# Nanobody substitutions at the interface with a Salimicrobium tetraphosphatase

A tryptophan at the end of a helix marks this site on the bis(5'-nucleosyl)-tetraphosphatase (symmetrical) of Salimicrobium. Near it lie the target's N-terminal helix and several acidic side chains. All structures and effects on binding described here are inferred by computation, and none has been observed experimentally.

Target sequence: MNTNREVLKEFVRPHLTEERFRHTIRVTDTAHQLSGRFGGDSDKIEEAGMLHDYAKFRPKEEMARWISGSVELPKDLLDYSPVLWHGPVAVKMLEKEWGPLQPEVRTAIASHTTGKAHMSLYDKIIFLADYIEPARAFPGVEEVREIAEESLDRACLAALTNTIGFLMKKKQTVYPDTFHAYNELQRKQEEHYG

Starting nanobody: QVQLVESGGGLVQAGGSLRLSCGASGTIERIYGMGWYRQASGKQRELVASIIGLVSLKYADSVKGRFTISRDNAKNTVYLQMNSLKPEDTAVYYCKAVLRARGEIGDYWGQGTQVTVSS

Predicted complex (target, then binder):
Amino acid sequence: MNTNREVLKEFVRPHLTEERFRHTIRVTDTAHQLSGRFGGDSDKIEEAGMLHDYAKFRPKEEMARWISGSVELPKDLLDYSPVLWHGPVAVKMLEKEWGPLQPEVRTAIASHTTGKAHMSLYDKIIFLADYIEPARAFPGVEEVREIAEESLDRACLAALTNTIGFLMKKKQTVYPDTFHAYNELQRKQEEHYG
Amino acid sequence: QVQLVESGGGLVQAGGSLRLSCGASGTIERIYGMGWYRQASGKQRELVASIIGLVSLKYADSVKGRFTISRDNAKNTVYLQMNSLKPEDTAVYYCKAVLRARGEIGDYWGQGTQVTVSS
Repeated sequence: MNTNREVLKEFVRPHLTEERFRHTIRVTDTAHQLSGRFGGDSDKIEEAGMLHDYAKFRPKEEMARWISGSVELPKDLLDYSPVLWHGPVAVKMLEKEWGPLQPEVRTAIASHTTGKAHMSLYDKIIFLADYIEPARAFPGVEEVREIAEESLDRACLAALTNTIGFLMKKKQTVYPDTFHAYNELQRKQEEHYG
Repeated sequence: QVQLVESGGGLVQAGGSLRLSCGASGTIERIYGMGWYRQASGKQRELVASIIGLVSLKYADSVKGRFTISRDNAKNTVYLQMNSLKPEDTAVYYCKAVLRARGEIGDYWGQGTQVTVSS
């Protein structure tokens, strides 16, 4: 048992439902498996995974106030589904309630739902772990898990493709950073694989 | 090489107050949490109060409203203000920290300080 895990559990548990807490554990464990394959500092992975949903159940009005009042948060988030707000808002809350976050941990938490342009190793690992953790059962997830055995970038690209396709089919908006993440990874794939 | 040093224990009459201090010293990269535990004679060690992160406080039910935990981050020091003390508060009080040193996260304990509350 990682001693850091127990401190993080105690810190996040009052803010999460039992199901979301179990999801948090599964995401963090999945992120460690990906990190074992693709690299990264295990302590950064642990912290980002365990904290990524910290703001998930904060009232939407509170999250909107954080977005409106924070110079650093993009105001256009308010034009999109509230389900996208908890990553960026969690970073601001954690800096006041948990302590300073290393840059890699901060960005991985902030972008875990949407992705972004120029994703770091940690951004990719947390984004993908959230998508493929073992309890996910939505269509297409097994294919992404298989790709993740070989390539972090291709797995992230597949997850982004599925997400964008799903949102477009439902006639829902897609946050611009999700397209930026897709375009960057798609361009890289075209350069390396044709 | 990390050391936790408690102070402020002693003998006090029921209804009185004490303030415990615990400073963490050594080469410390980051403190994730600090707190106070106590162990009365013949009993298991129990949590009294803790701070996790910057603001997440936890108190044992038996001390709520009487004890207050606080932290001076600049000095790596945690305090326990104990008011309205009762004979059942008599115990050895231990400071605990969860911290990173030399790349490893671990639990660190002080040696303990005796608090005795006379009726």

Numbering is sequential along each chain, with no antibody scheme applied. Substitutions are always in the nanobody, and each design is compared with the parent, the leading design at that point.

## CDR2 and the target's Glu97

The predicted interaction between the target and the V55N variant is essentially unaffected. Val55 in CDR2 rests against the target's Glu97 and forms a main-chain hydrogen bond with it, whereas asparagine only grazes the target's Lys96 and Glu97. The valine contacts therefore seem dispensable, although the parent is kept.

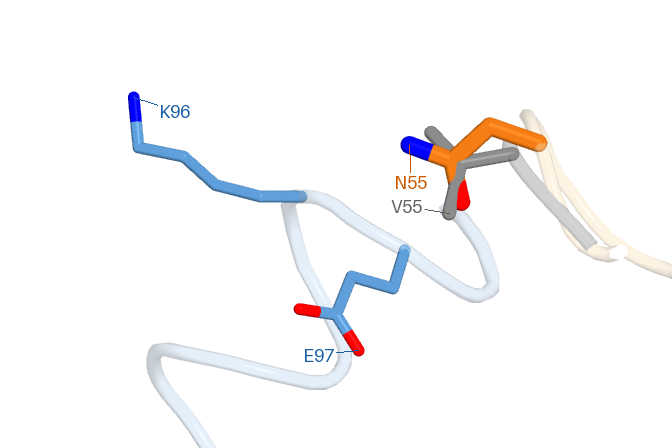
V55N beside the target's Lys96 and Glu97, with the old side chain gray, the new one orange and target residues blue. In every panel, a dashed line is a polar contact in that particular model; the text counts only contacts that most of the models share.

Introduced into the parent, L54A produces a large loss in predicted binding. Leu54 also hydrogen-bonds to the main chain of the target's Glu97, and it lies across Glu97, Trp98 and Gly99. With alanine, the complex cannot be modelled reliably. A methyl group probably covers too little of this surface.

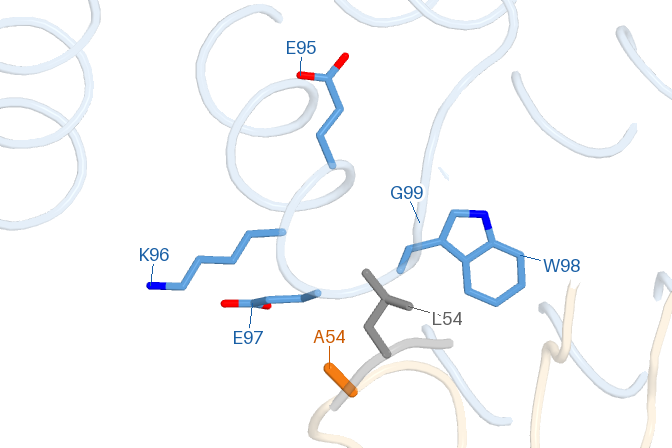
L54A and the target segment from Glu95 to Gly99.

According to the prediction, the L54D variant binds far worse than the parent. Again, no dependable arrangement emerges. Aspartate removes nonpolar bulk and would bring a negative charge near the target's Glu97, both plausible penalties. Leu54 stays.

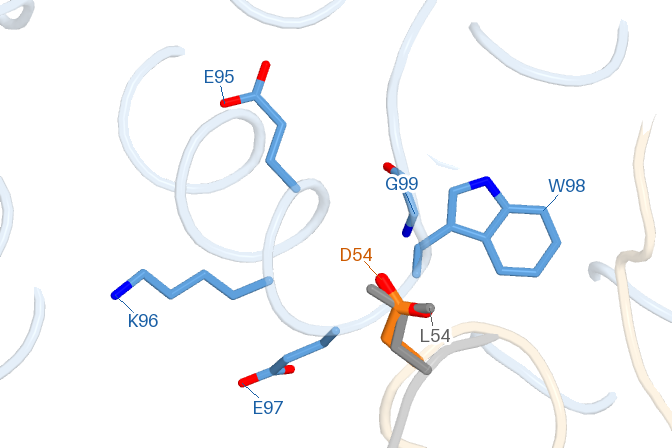
L54D laid onto the parent's pose, with the target's Glu95 to Gly99.

## CDR1 and the target's first helix

The modelled interaction between the target and the G33F variant benefits greatly. Gly33 in CDR1 has no consistent partner, while phenylalanine reaches the target's Val7. The ring likely fills empty space and shields nonpolar surface from water. This design becomes the parent.

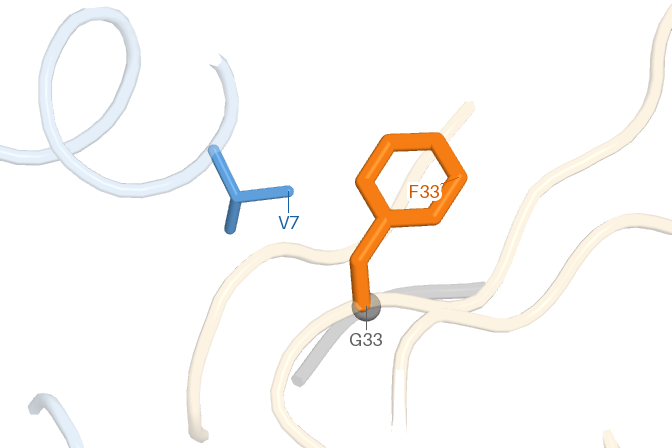
G33F next to the target's Val7.

F33H/G53A produces a large loss in predicted binding and is discarded. In the parent, Phe33 meets the target's Val7, and Gly53 in CDR2 skims the target's Glu97 and Trp98. The variant cannot be placed with confidence. Histidine may be too polar for the valine, or alanine may crowd the loop, but this design cannot separate the two effects.

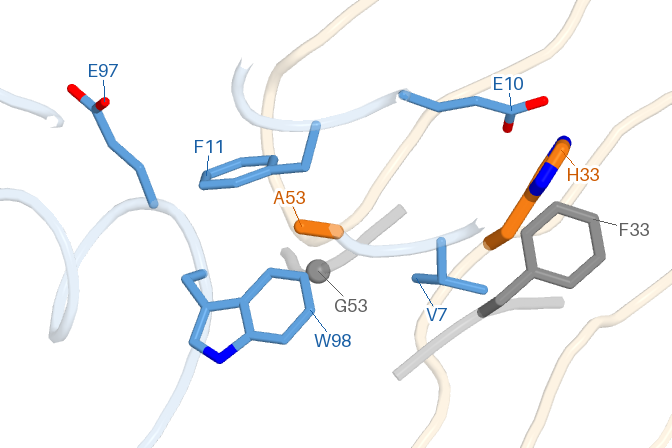
F33H/G53A with the target's Val7, Glu10, Phe11, Glu97 and Trp98.

## CDR3 and the target's N terminus

The I105F variant is predicted to bind worse than the parent and is not retained. Isoleucine and phenylalanine at this CDR3 position both lie against the target's Asn4 and Asp43, so the contacts leave the loss unexplained.

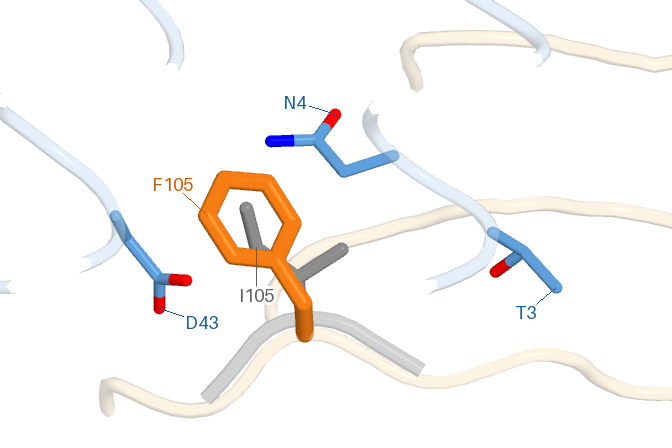
I105F with the target's Thr3, Asn4 and Asp43.

The computed interaction between the target and the R102N/D107P variant benefits. Neither arginine nor asparagine at position 102 touches the target consistently. Asp107 only brushes the target's Thr3, whereas proline settles against it and may also stiffen CDR3. Neither substitution can be credited alone, and both are carried forward.

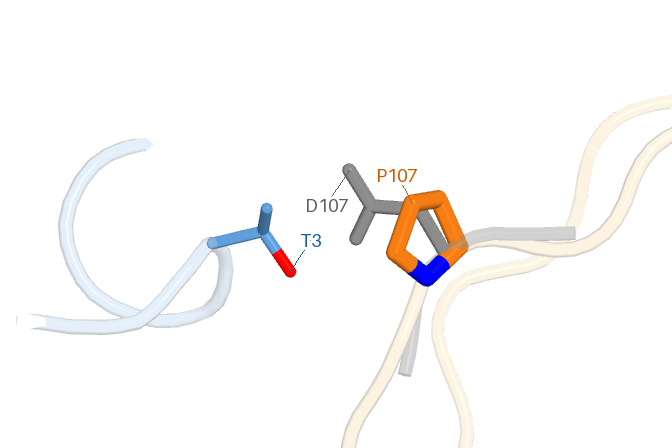
D107P beside the target's Thr3.

Introduced into this new parent, I105F produces a loss in predicted binding. Where isoleucine touches the target's Asn4 and Asp43, the ring lies against Thr3 and Asn4. The salt bridge from the nanobody's Lys58 to the target's Glu10 also disappears, suggesting that the larger side chain shifts the fit. Ile105 stays.

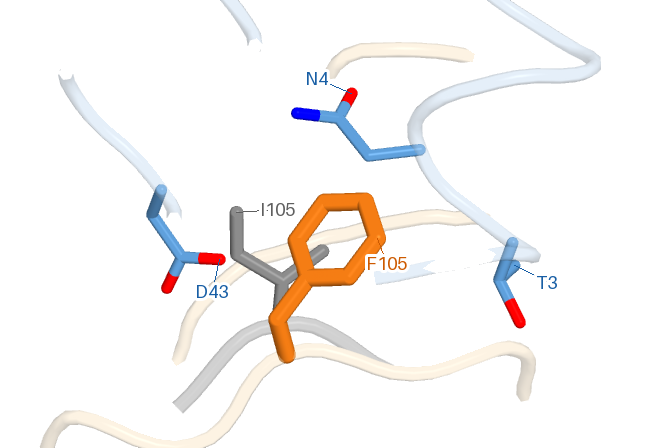
I105F near the target's Thr3, Asn4 and Asp43.

## The surface from the target's Trp98 to Val7

According to the prediction, the L54Y variant binds about as well as the parent, which is kept. Tyrosine preserves the main-chain bond to the target's Glu97 and the contacts with Glu97 and Gly99. It gives up the target's Trp98, which the nanobody's Ile52 now reaches along with Val7. Taken with the alanine and aspartate designs, this suggests that position 54 needs a large, mostly nonpolar side chain.

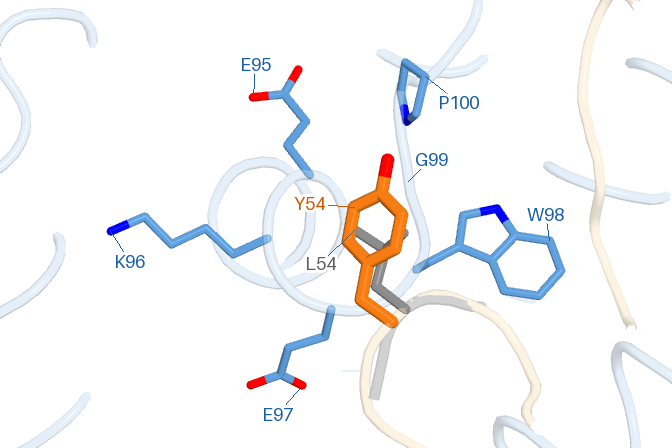
L54Y and the target segment from Glu95 to Pro100.

The predicted interaction between the target and the Y32N variant benefits, and this design becomes the parent. Tyr32 in CDR1 leans on the target's Trp98. Asparagine keeps that contact and adds a hydrogen bond to the target's Asn4, which the nanobody's Val98 now touches too. These additions apparently outweigh the contacts that the nanobody's Arg30 loses with the target's Gly99 and the Trp98 main chain.

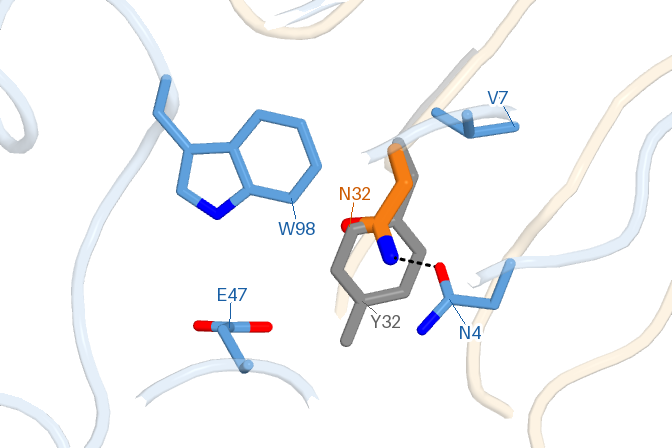
Y32N among the target's Asn4, Val7, Glu47 and Trp98.

Introduced into the parent, I52V/G103T produces a large loss in predicted binding. Ile52 in CDR2 spans the target's Glu10 and Phe11, but the shorter valine reaches only Phe11. Gly103 in CDR3 grazes the target's Asp43, and threonine adds only a faint contact with Thr3.

The charge pairing also rearranges. The nanobody's Arg100 leaves the target's Asp41 and Asp43 and takes over the salt bridge to Glu47 from the nanobody's Arg30. New hydrogen bonds, from Arg30 to the target's Trp98 and from Arg100 to its Asn4, evidently fail to compensate. Either substitution could be responsible, and neither is kept.

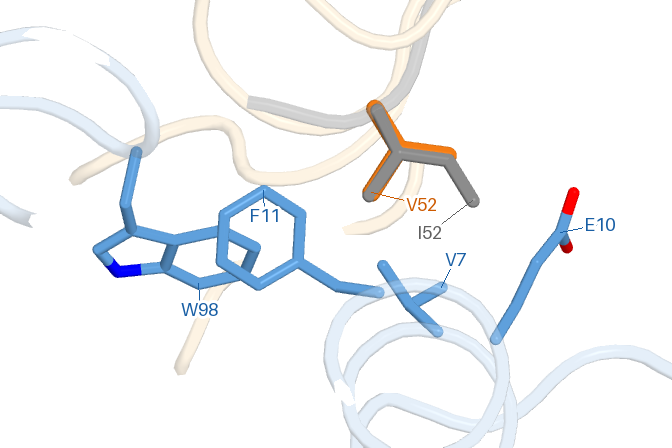
I52V with the target's Val7, Glu10, Phe11 and Trp98.

The V98P variant is predicted to bind far worse than the parent and is dropped. The nanobody's Val98, early in CDR3, sits against the target's Asn4 and Val7. With proline, no reliable complex is obtained. Proline lacks an amide hydrogen and restricts the main chain, so it may distort the base of the loop.

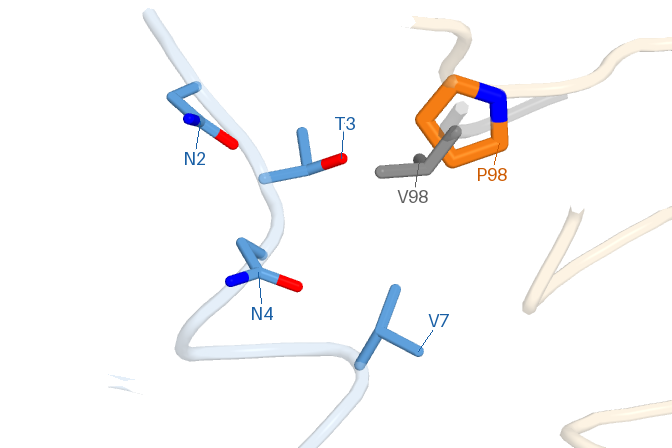
V98P with the target's Asn2, Thr3, Asn4 and Val7.

The modelled interaction between the target and the G53S variant suffers greatly. Gly53 hardly meets the target's Glu97 and Trp98, while serine presses against Trp98 and hydrogen-bonds to its main chain. However, the neighboring Leu54 loses the target's Gly99. Even a small side chain may strain or displace this turn, consistent with the earlier design containing G53A. Glycine is retained.

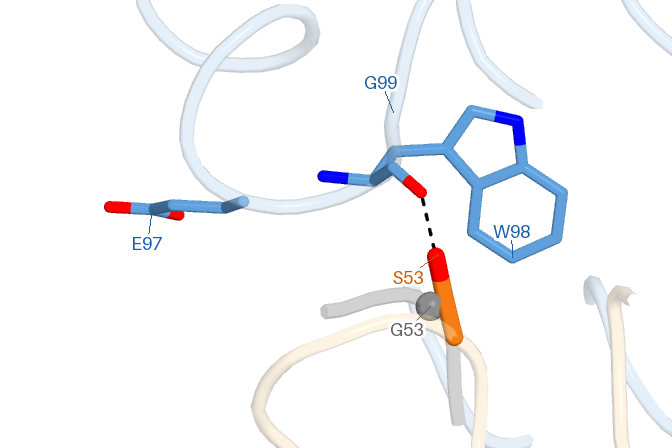
G53S beside the target's Glu97, Trp98 and Gly99.

## CDR3 and the target's aspartates

R100K produces no clear net change in predicted binding, and the parent stands. Arg100 forms salt bridges with the target's Asp41 and Asp43, whereas lysine pairs only with Asp41. A positive charge near these carboxylates may be sufficient.

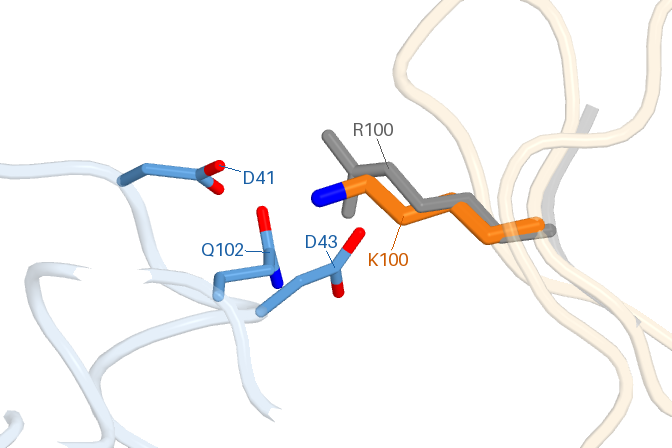
R100K with the target's Asp41, Asp43 and Gln102.

According to the prediction, the I105F variant of the current parent binds better, and it is adopted. Like isoleucine, the ring contacts the target's Asn4 and Asp43. Elsewhere, the nanobody's Ile52 gains the target's Val7, and its Val98 loses the target's Asn4. The parent differs from that of the previous I105F design only by Y32N, which may let the ring fit differently, but the contacts offer no clear explanation.

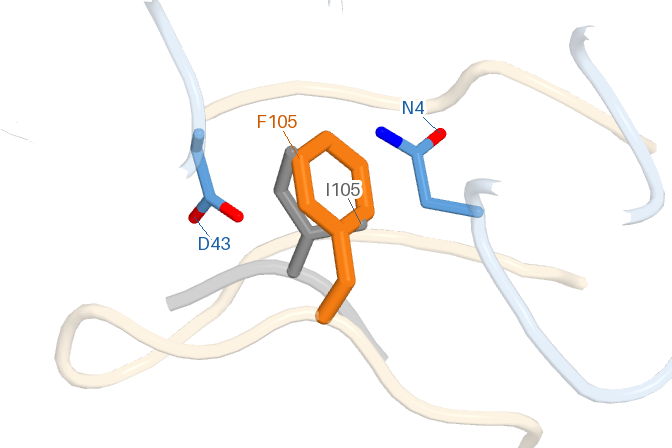
I105F with the target's Asn4 and Asp43.

## The complete interface

The best design overall carries Y32N/G33F/R102N/I105F/D107P. It is predicted to bind far better than the starting nanobody, and its interface is modelled with confidence.

Final nanobody: QVQLVESGGGLVQAGGSLRLSCGASGTIERINFMGWYRQASGKQRELVASIIGLVSLKYADSVKGRFTISRDNAKNTVYLQMNSLKPEDTAVYYCKAVLRANGEFGPYWGQGTQVTVSS

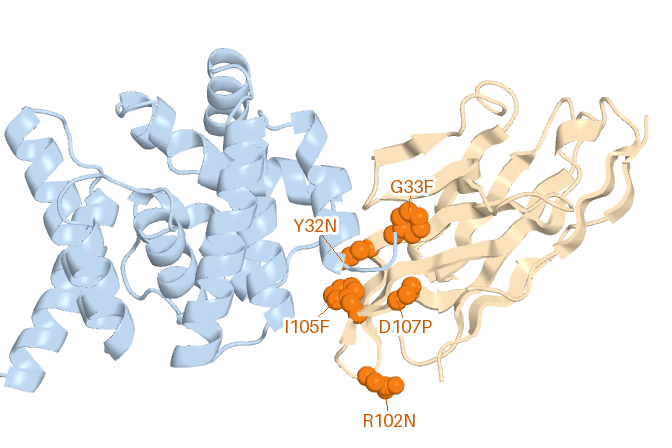
The final complex, with the target pale blue, the nanobody pale orange and side chains that differ from the start as orange spheres.

The predictions favor nonpolar cover for the target's first helix, with Phe33 and Val98 of the nanobody against the target's Met1 and Val7, and Ile52 spanning Val7, Glu10, Phe11 and Trp98. Along the target's Glu97 to Gly99, they favor leucine or tyrosine at position 54, with its main-chain hydrogen bond, preceded by glycine. At position 32, a compact amide that bonds to the target's Asn4 is preferred to tyrosine.

The target's acidic residues are met by positive side chains: Arg30 at Glu47, Lys58 at Glu10, and arginine or lysine at position 100 near Asp41. Position 55 tolerates asparagine, Pro107 is supported only together with Asn102, and Phe105 is favored only in the background containing Asn32. The predictions argue against a small or acidic residue at position 54, serine at 53, proline at 98, and the combinations F33H/G53A and I52V/G103T.